Student: The target is shikimate dehydrogenase from Enterobacterales: MNELSIVSGKLQLLSIIGDPIAQVSAPLMINAAILEKQIPDTLMVPLHINSVGLQTAVNGLKCIQNFRGAIITMPHKQHALSLIDSASESAMAIGGCNVIRRNAQGQLHGDMLDGEGFVSSLLKRGFDVTGKRVYLAGTGGAGSAIAYAMAAKQVGELIGTVANSRW

The starting design is a 65-residue minibinder: RLRFSPRFLRRILRIFLEIGVEDYEKALETGEVIRNSDGRLFVVFQVDDKIIIIEAPEKDVEILQ

A model of the two together, with the target as the first chain:
Amino acid sequence: MNELSIVSGKLQLLSIIGDPIAQVSAPLMINAAILEKQIPDTLMVPLHINSVGLQTAVNGLKCIQNFRGAIITMPHKQHALSLIDSASESAMAIGGCNVIRRNAQGQLHGDMLDGEGFVSSLLKRGFDVTGKRVYLAGTGGAGSAIAYAMAAKQVGELIGTVANSRW
Amino acid sequence: RLRFSPRFLRRILRIFLEIGVEDYEKALETGEVIRNSDGRLFVVFQVDDKIIIIEAPEKDVEILQ
Repeated sequence: MNELSIVSGKLQLLSIIGDPIAQVSAPLMINAAILEKQIPDTLMVPLHINSVGLQTAVNGLKCIQNFRGAIITMPHKQHALSLIDSASESAMAIGGCNVIRRNAQGQLHGDMLDGEGFVSSLLKRGFDVTGKRVYLAGTGGAGSAIAYAMAAKQVGELIGTVANSRW
Repeated sequence: RLRFSPRFLRRILRIFLEIGVEDYEKALETGEVIRNSDGRLFVVFQVDDKIIIIEAPEKDVEILQ
């Protein structure tokens, strides 16, 4: 049974931003990990923000001094990249970001970690990608992020499938 | 164990045909589900020197116990 922490004014805020938002599992998983690792004064909350409001919300997050970072999910990954102050090489190459972090000066830095997380899960399941022909049938930014992360892993060949969507 | 909707199974088998998978039953037995950070679902197969990653709608894949 998880013990609920009392939220105080010391809170360091994390969020996940998307539209819709009710279906996301990250707050449950991340808050459970925070509790397990005994990280103090930290909580992830979902923020349901539509496309019209995204620029205003992101500008506001730069001003929220106890906001530390967020996961960016559908449909905002591409648009968010244009609203933040800097981004990793991978986020720029992919054309989207799925995480942002706020520094002490209120600047937002983005990264695209979807692909690396997927590849890590693949390896933990016992799939050895080294020297393999990897066929990827995905859509949009998720497929691009996986392809970018795979390129770093010495795969034998990375192939987009013709049966479904362009990669 | 995974069960696929008939429509998604046809998509899987079409992909297997196009990339030259020889033993469809062996490939299907390797199926694993991976969910990315957004909750999007992927089915991954491994056969011979191939790894096959296919995004799947949630309703098309069932994990059997």

How does it sit?

Tutor: Binder strand 4 pairs through its backbone with the target strand running from R133 to A137. Binder strands 2 and 3 cover target F118, L122 and F127, while helix 1 reaches target Y135. All structures and binding outcomes here are computer predictions from a modelled interface, not measurements.

Student: Judge the variant with E18→K, I34→V and F42→W: does binding drop?

Tutor: No, predicted binding climbs. On strand 3, W42 keeps phenylalanine's contacts with target F118 and I146 and adds L136, G138 and A142, so the larger ring may fill that hollow better. V34 touches less of the target than isoleucine, and K18 trades target A163 for Y135. Credit is shared, and this becomes the parent sequence.

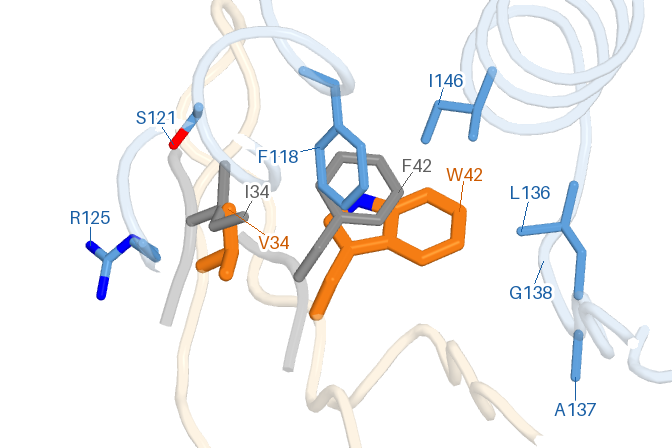
F42→W and I34→V near target F118, R125, L136 and I146, with old side chains gray, new ones orange and target residues blue. In every panel, a dashed line is a polar contact in that particular model; the discussion ignores those that don't recur across predictions.

Student: Do D49→N, K50→I and E55→Q together gain affinity?

Tutor: Yes, predicted affinity improves, and all three are kept. I50 removes a positive charge beside target R133, plausibly easing repulsion. N49 and Q55 shed negative charges while keeping their predecessors' hydrogen bonds, to target R133 and to A137 and T139 respectively.

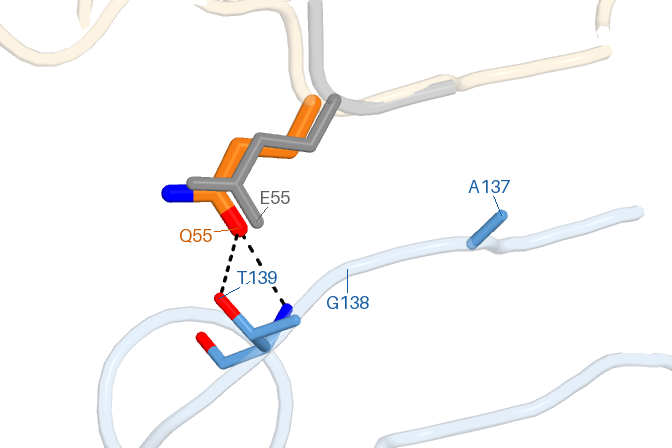
E55→Q beside target A137, G138 and T139.

Student: True or false: W42→F, N49→D and Q55→E would outperform the parent sequence.

Tutor: False, these reversions are predicted to underperform. F42 retreats to target F118 and I146, and E55 lacks the bonds to target T139 this time. D49 forms a salt bridge with target R133, which apparently cannot compensate.

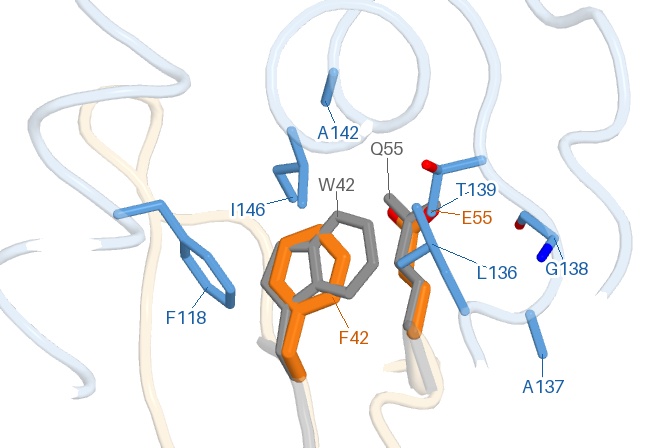
W42→F and Q55→E near target F118, L136, T139 and I146.

Student: Does binding drop with I52→K?

Tutor: Yes, it drops sharply in the model. Isoleucine on strand 4 rests against target Y135, whereas lysine only grazes it, and binder I19 loses that ring too. A charge probably disrupts this hydrophobic cluster.

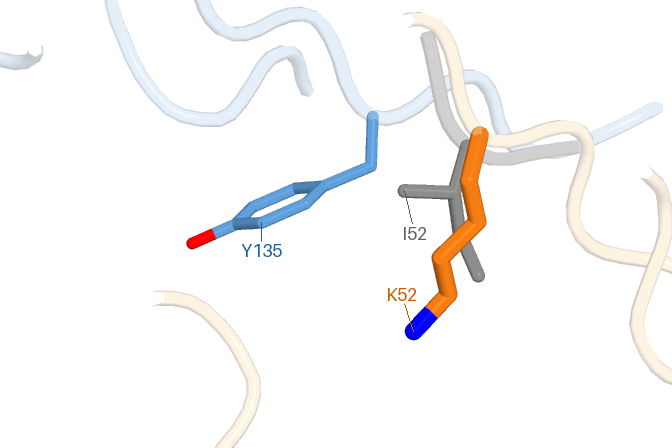
I52→K beside target Y135.

Student: Is K59→E a gain-of-affinity substitution?

Tutor: No, predicted affinity is essentially unchanged, so K59 stays. Neither side chain at this loop position makes lasting contact with the target, which probably explains why reversing the charge matters little.

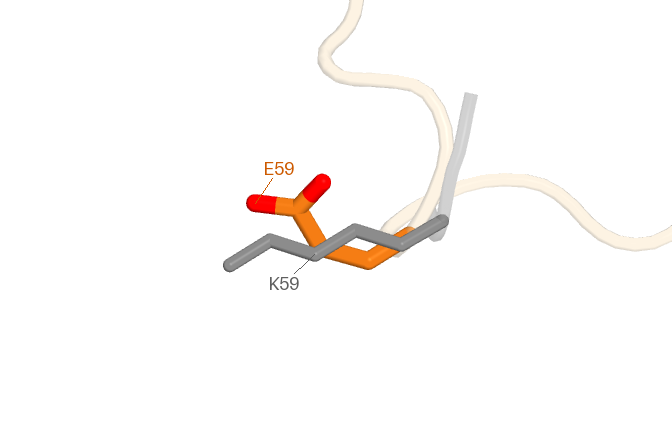
K59→E, with no target residue close enough to show.

Student: True or false: I19→P would beat the parent sequence.

Tutor: False, it is expected to bind less well. P19 still touches target Y135, but binder I15 and I52 no longer do. Proline lacks the backbone NH a helix needs and may distort helix 1.

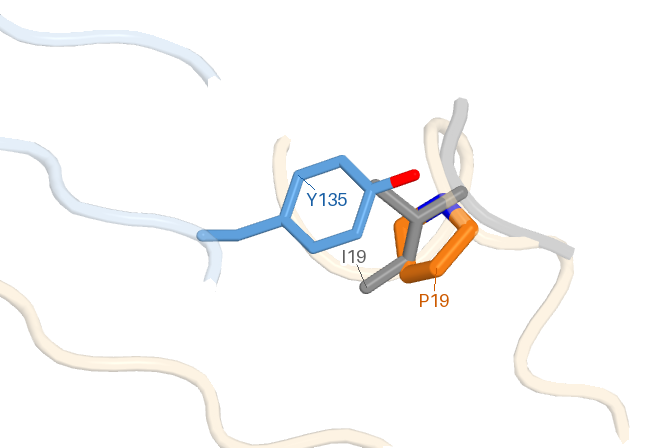
I19→P beside target Y135.

Student: Judge V34→S, I54→L and Q55→W: does binding fall?

Tutor: Yes, predicted binding falls steeply. S34 loses valine's contact with target R125. W55 lies against target G138 but gives up glutamine's hydrogen bonds to T139. L54 meets target A137 more fully than isoleucine did, yet that seems a poor exchange.

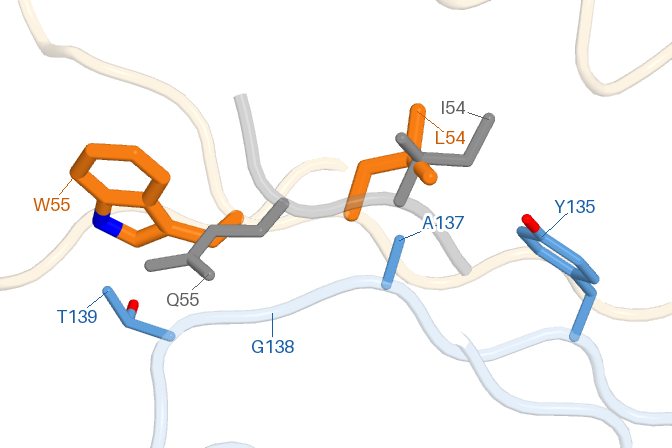
Q55→W and I54→L near target Y135, A137, G138 and T139.

Student: Does I50→E raise affinity?

Tutor: No, it lowers computed affinity. Glutamate keeps isoleucine's contact with target R133 and adds a salt bridge, so the contacts don't explain the loss. Perhaps stripping water from the charges costs more than pairing them returns.

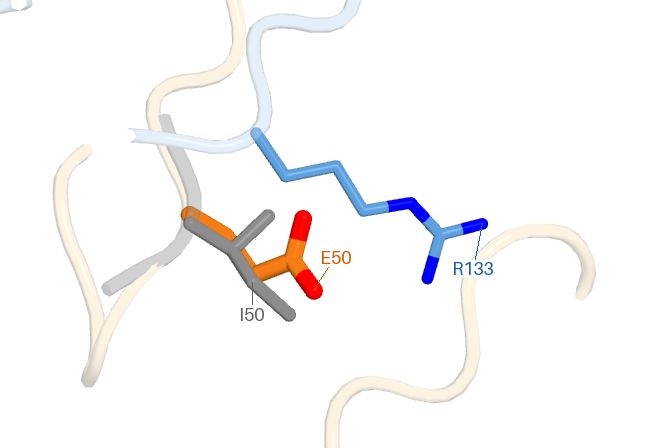
I50→E beside target R133.

Student: True or false: V34→K would outperform the parent sequence.

Tutor: False, it is predicted to do far worse. Valine on strand 2 touches target F118 and R125, while lysine keeps only F118. A positive charge probably fits badly between an aromatic ring and an arginine.

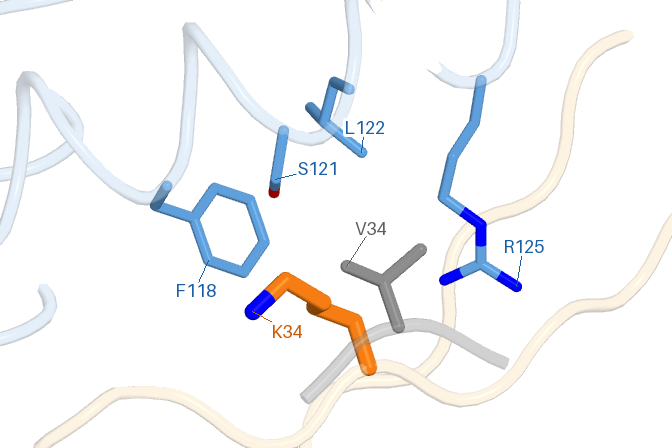
V34→K near target F118, S121, L122 and R125.

Student: Do E32→Y, I53→V and I54→T weaken binding?

Tutor: Yes, greatly, by prediction. Y32 adds contact with target R125, V53 retains target F118 and L136, and T54 skims target A137 as before. Elsewhere, binder V34 loses target R125, and binder D38 loses its bonds to target T73 and K77. Smaller strand 4 side chains may loosen the fit, but no substitution is isolated.

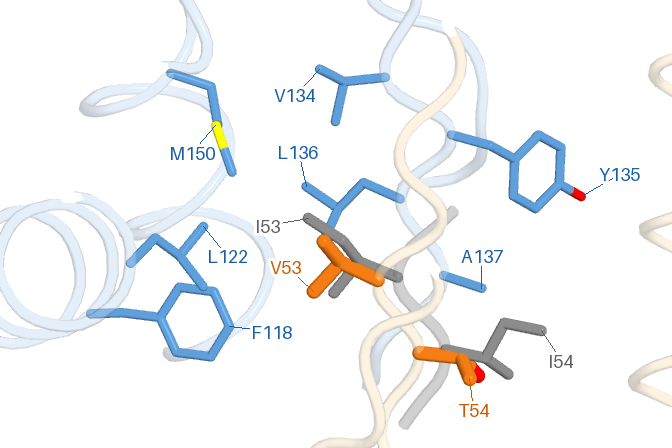
I53→V and I54→T near target F118, L136 and A137.

Student: Is N36→D a gain-of-affinity substitution?

Tutor: Yes, modelled affinity improves, and D36 joins the parent sequence. Asparagine only brushed target F118 and A142. Aspartate sits against F118, and binder S37 now nestles against target D114. This stretch may seat better, though the contacts show no clear role for the charge.

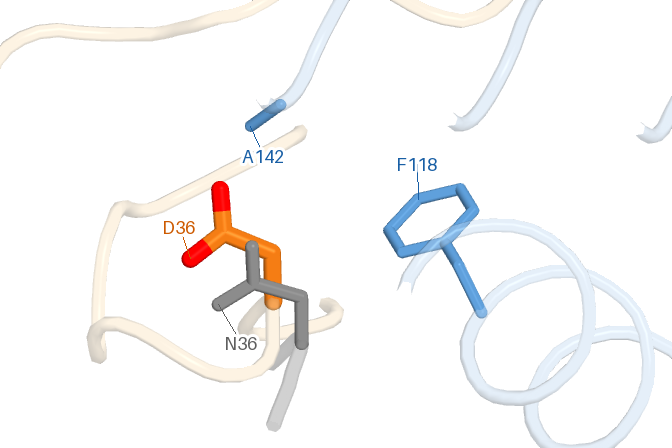
N36→D near target F118 and A142.

Student: True or false: E32→R, S37→G and I52→K would improve on the parent sequence.

Tutor: False, predicted binding is much weaker. R32 forfeits glutamate's salt bridge with target R125, and G37 loses serine's hydrogen bonds to target K77 and D114. K52 does touch target Y135 here, but it was very costly alone, so the other two cannot be judged separately.

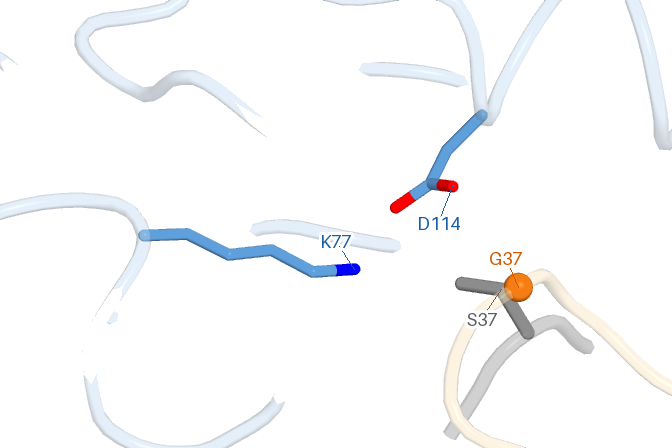
S37→G near target K77 and D114.

Student: Judge E32→R, R35→K and I52→K: does binding drop?

Tutor: Yes, the predicted drop is large. The salt bridge to target R125 goes again, along with binder V33's backbone bond to it. K35, like arginine, is only marginally in contact with target F118. Sparing binder S37 brings no rescue, though K52, still on target Y135, again clouds the blame.

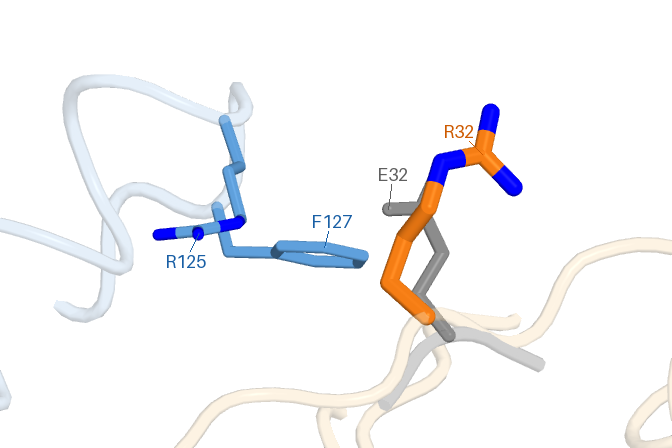
E32→R near target R125 and F127.

Student: Do N49→R, I51→T and Q55→L gain affinity?

Tutor: No, they greatly reduce predicted affinity. R49 loses the backbone bond to target R133 and brings a like charge near target K132. T51 preserves strand pairing but loses isoleucine's contacts with target F127, V129 and K132. L55 no longer bonds to target T139. Each could contribute.

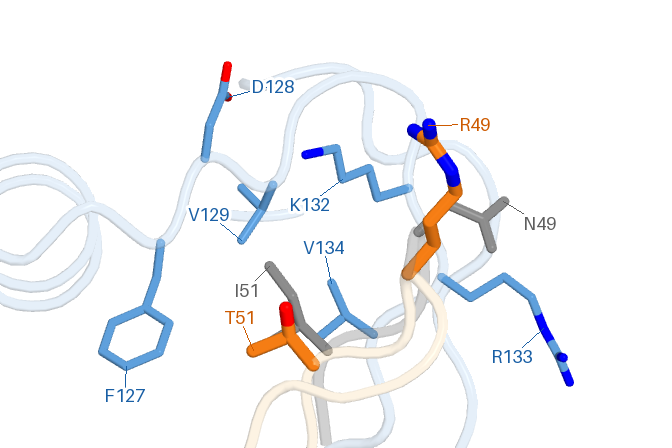
I51→T and N49→R near target F127, V129, K132 and R133.

Student: True or false: Q46→V, N49→Q and Q55→L would outperform the parent sequence.

Tutor: False, the model expects them to underperform. V46 still touches target F127, and Q49 keeps the backbone bond to target R133 while adding contact with K132. L55 again drops the bonds to target T139, a likely cost, although binder V44 and I51 also lose some hydrophobic contact.

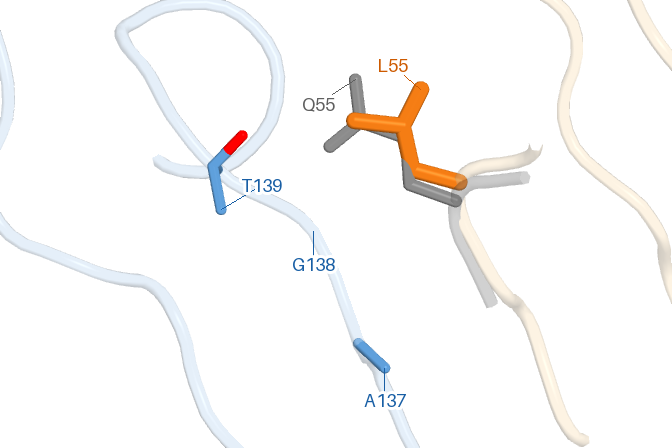
Q55→L beside target A137, G138 and T139.

Student: Does binding fall with I19→K, R35→Q and F45→P?

Tutor: Yes, predicted binding falls heavily. K19 still meets target Y135 but puts a charge in that cluster. Q35 and P45 lose faint contacts with target F118 and F127 respectively. Proline might also disturb strand 3, which carries binder W42.

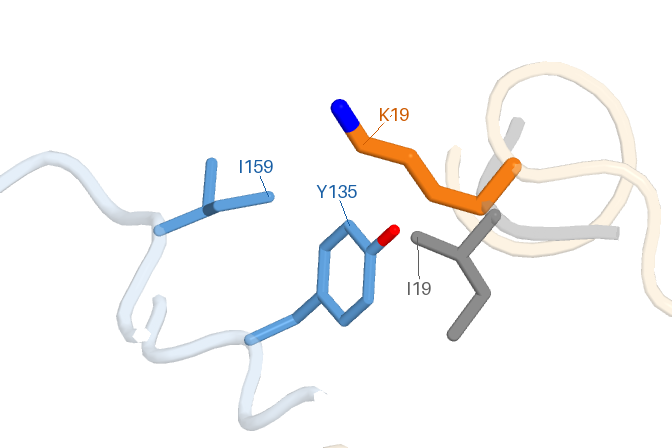
I19→K near target Y135 and I159.

Student: Is I63→V a gain-of-affinity substitution?

Tutor: No, computed affinity stays about level, so I63 remains. Neither residue on strand 5 holds any contact with the target, and losing a methyl group there seems tolerated.

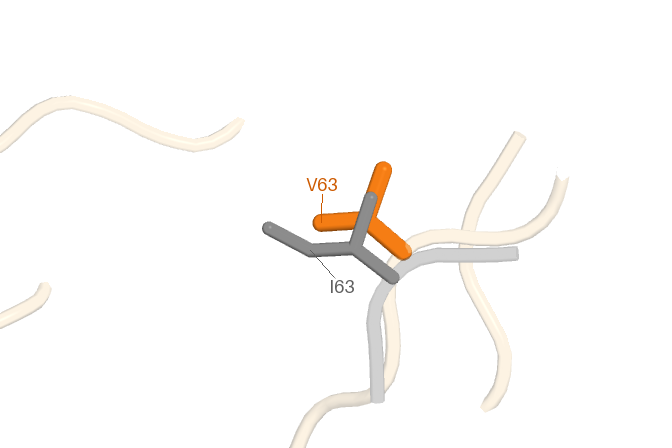
I63→V, with no target residue close enough to show.

Student: Which design is best overall?

Tutor: The one carrying E18→K, I34→V, N36→D, F42→W, D49→N, K50→I and E55→Q. It is predicted to bind far better than the start, with a confidently modelled interface.

Its sequence is: RLRFSPRFLRRILRIFLKIGVEDYEKALETGEVVRDSDGRLWVVFQVDNIIIIIQAPEKDVEILQ

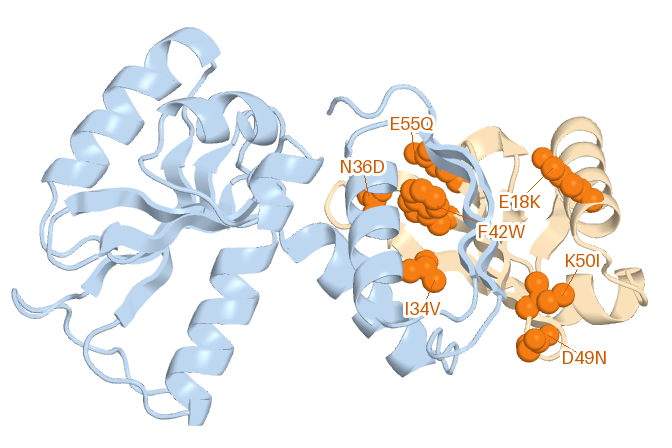
The final complex, with the target pale blue, the binder pale orange and side chains that differ from the start as orange spheres.

Student: What does this target want from a binder?

Tutor: The predictions favor a strand paired with target R133 to A137, backed by hydrophobic side chains at binder positions 50 to 53. Binder I15, I19 and I52 gather around target Y135, while V34, W42 and I53 cover target F118. Aspartate is favored over asparagine at binder position 36.

The best design also pairs binder E32 with target R125, S37 and D38 with target K77, and Q55 with target T139, though these positions, like W42, were only varied in groups.

The predictions argue against lysine at binder positions 34 and 52, proline at 19, and trading I50 for a salt bridge.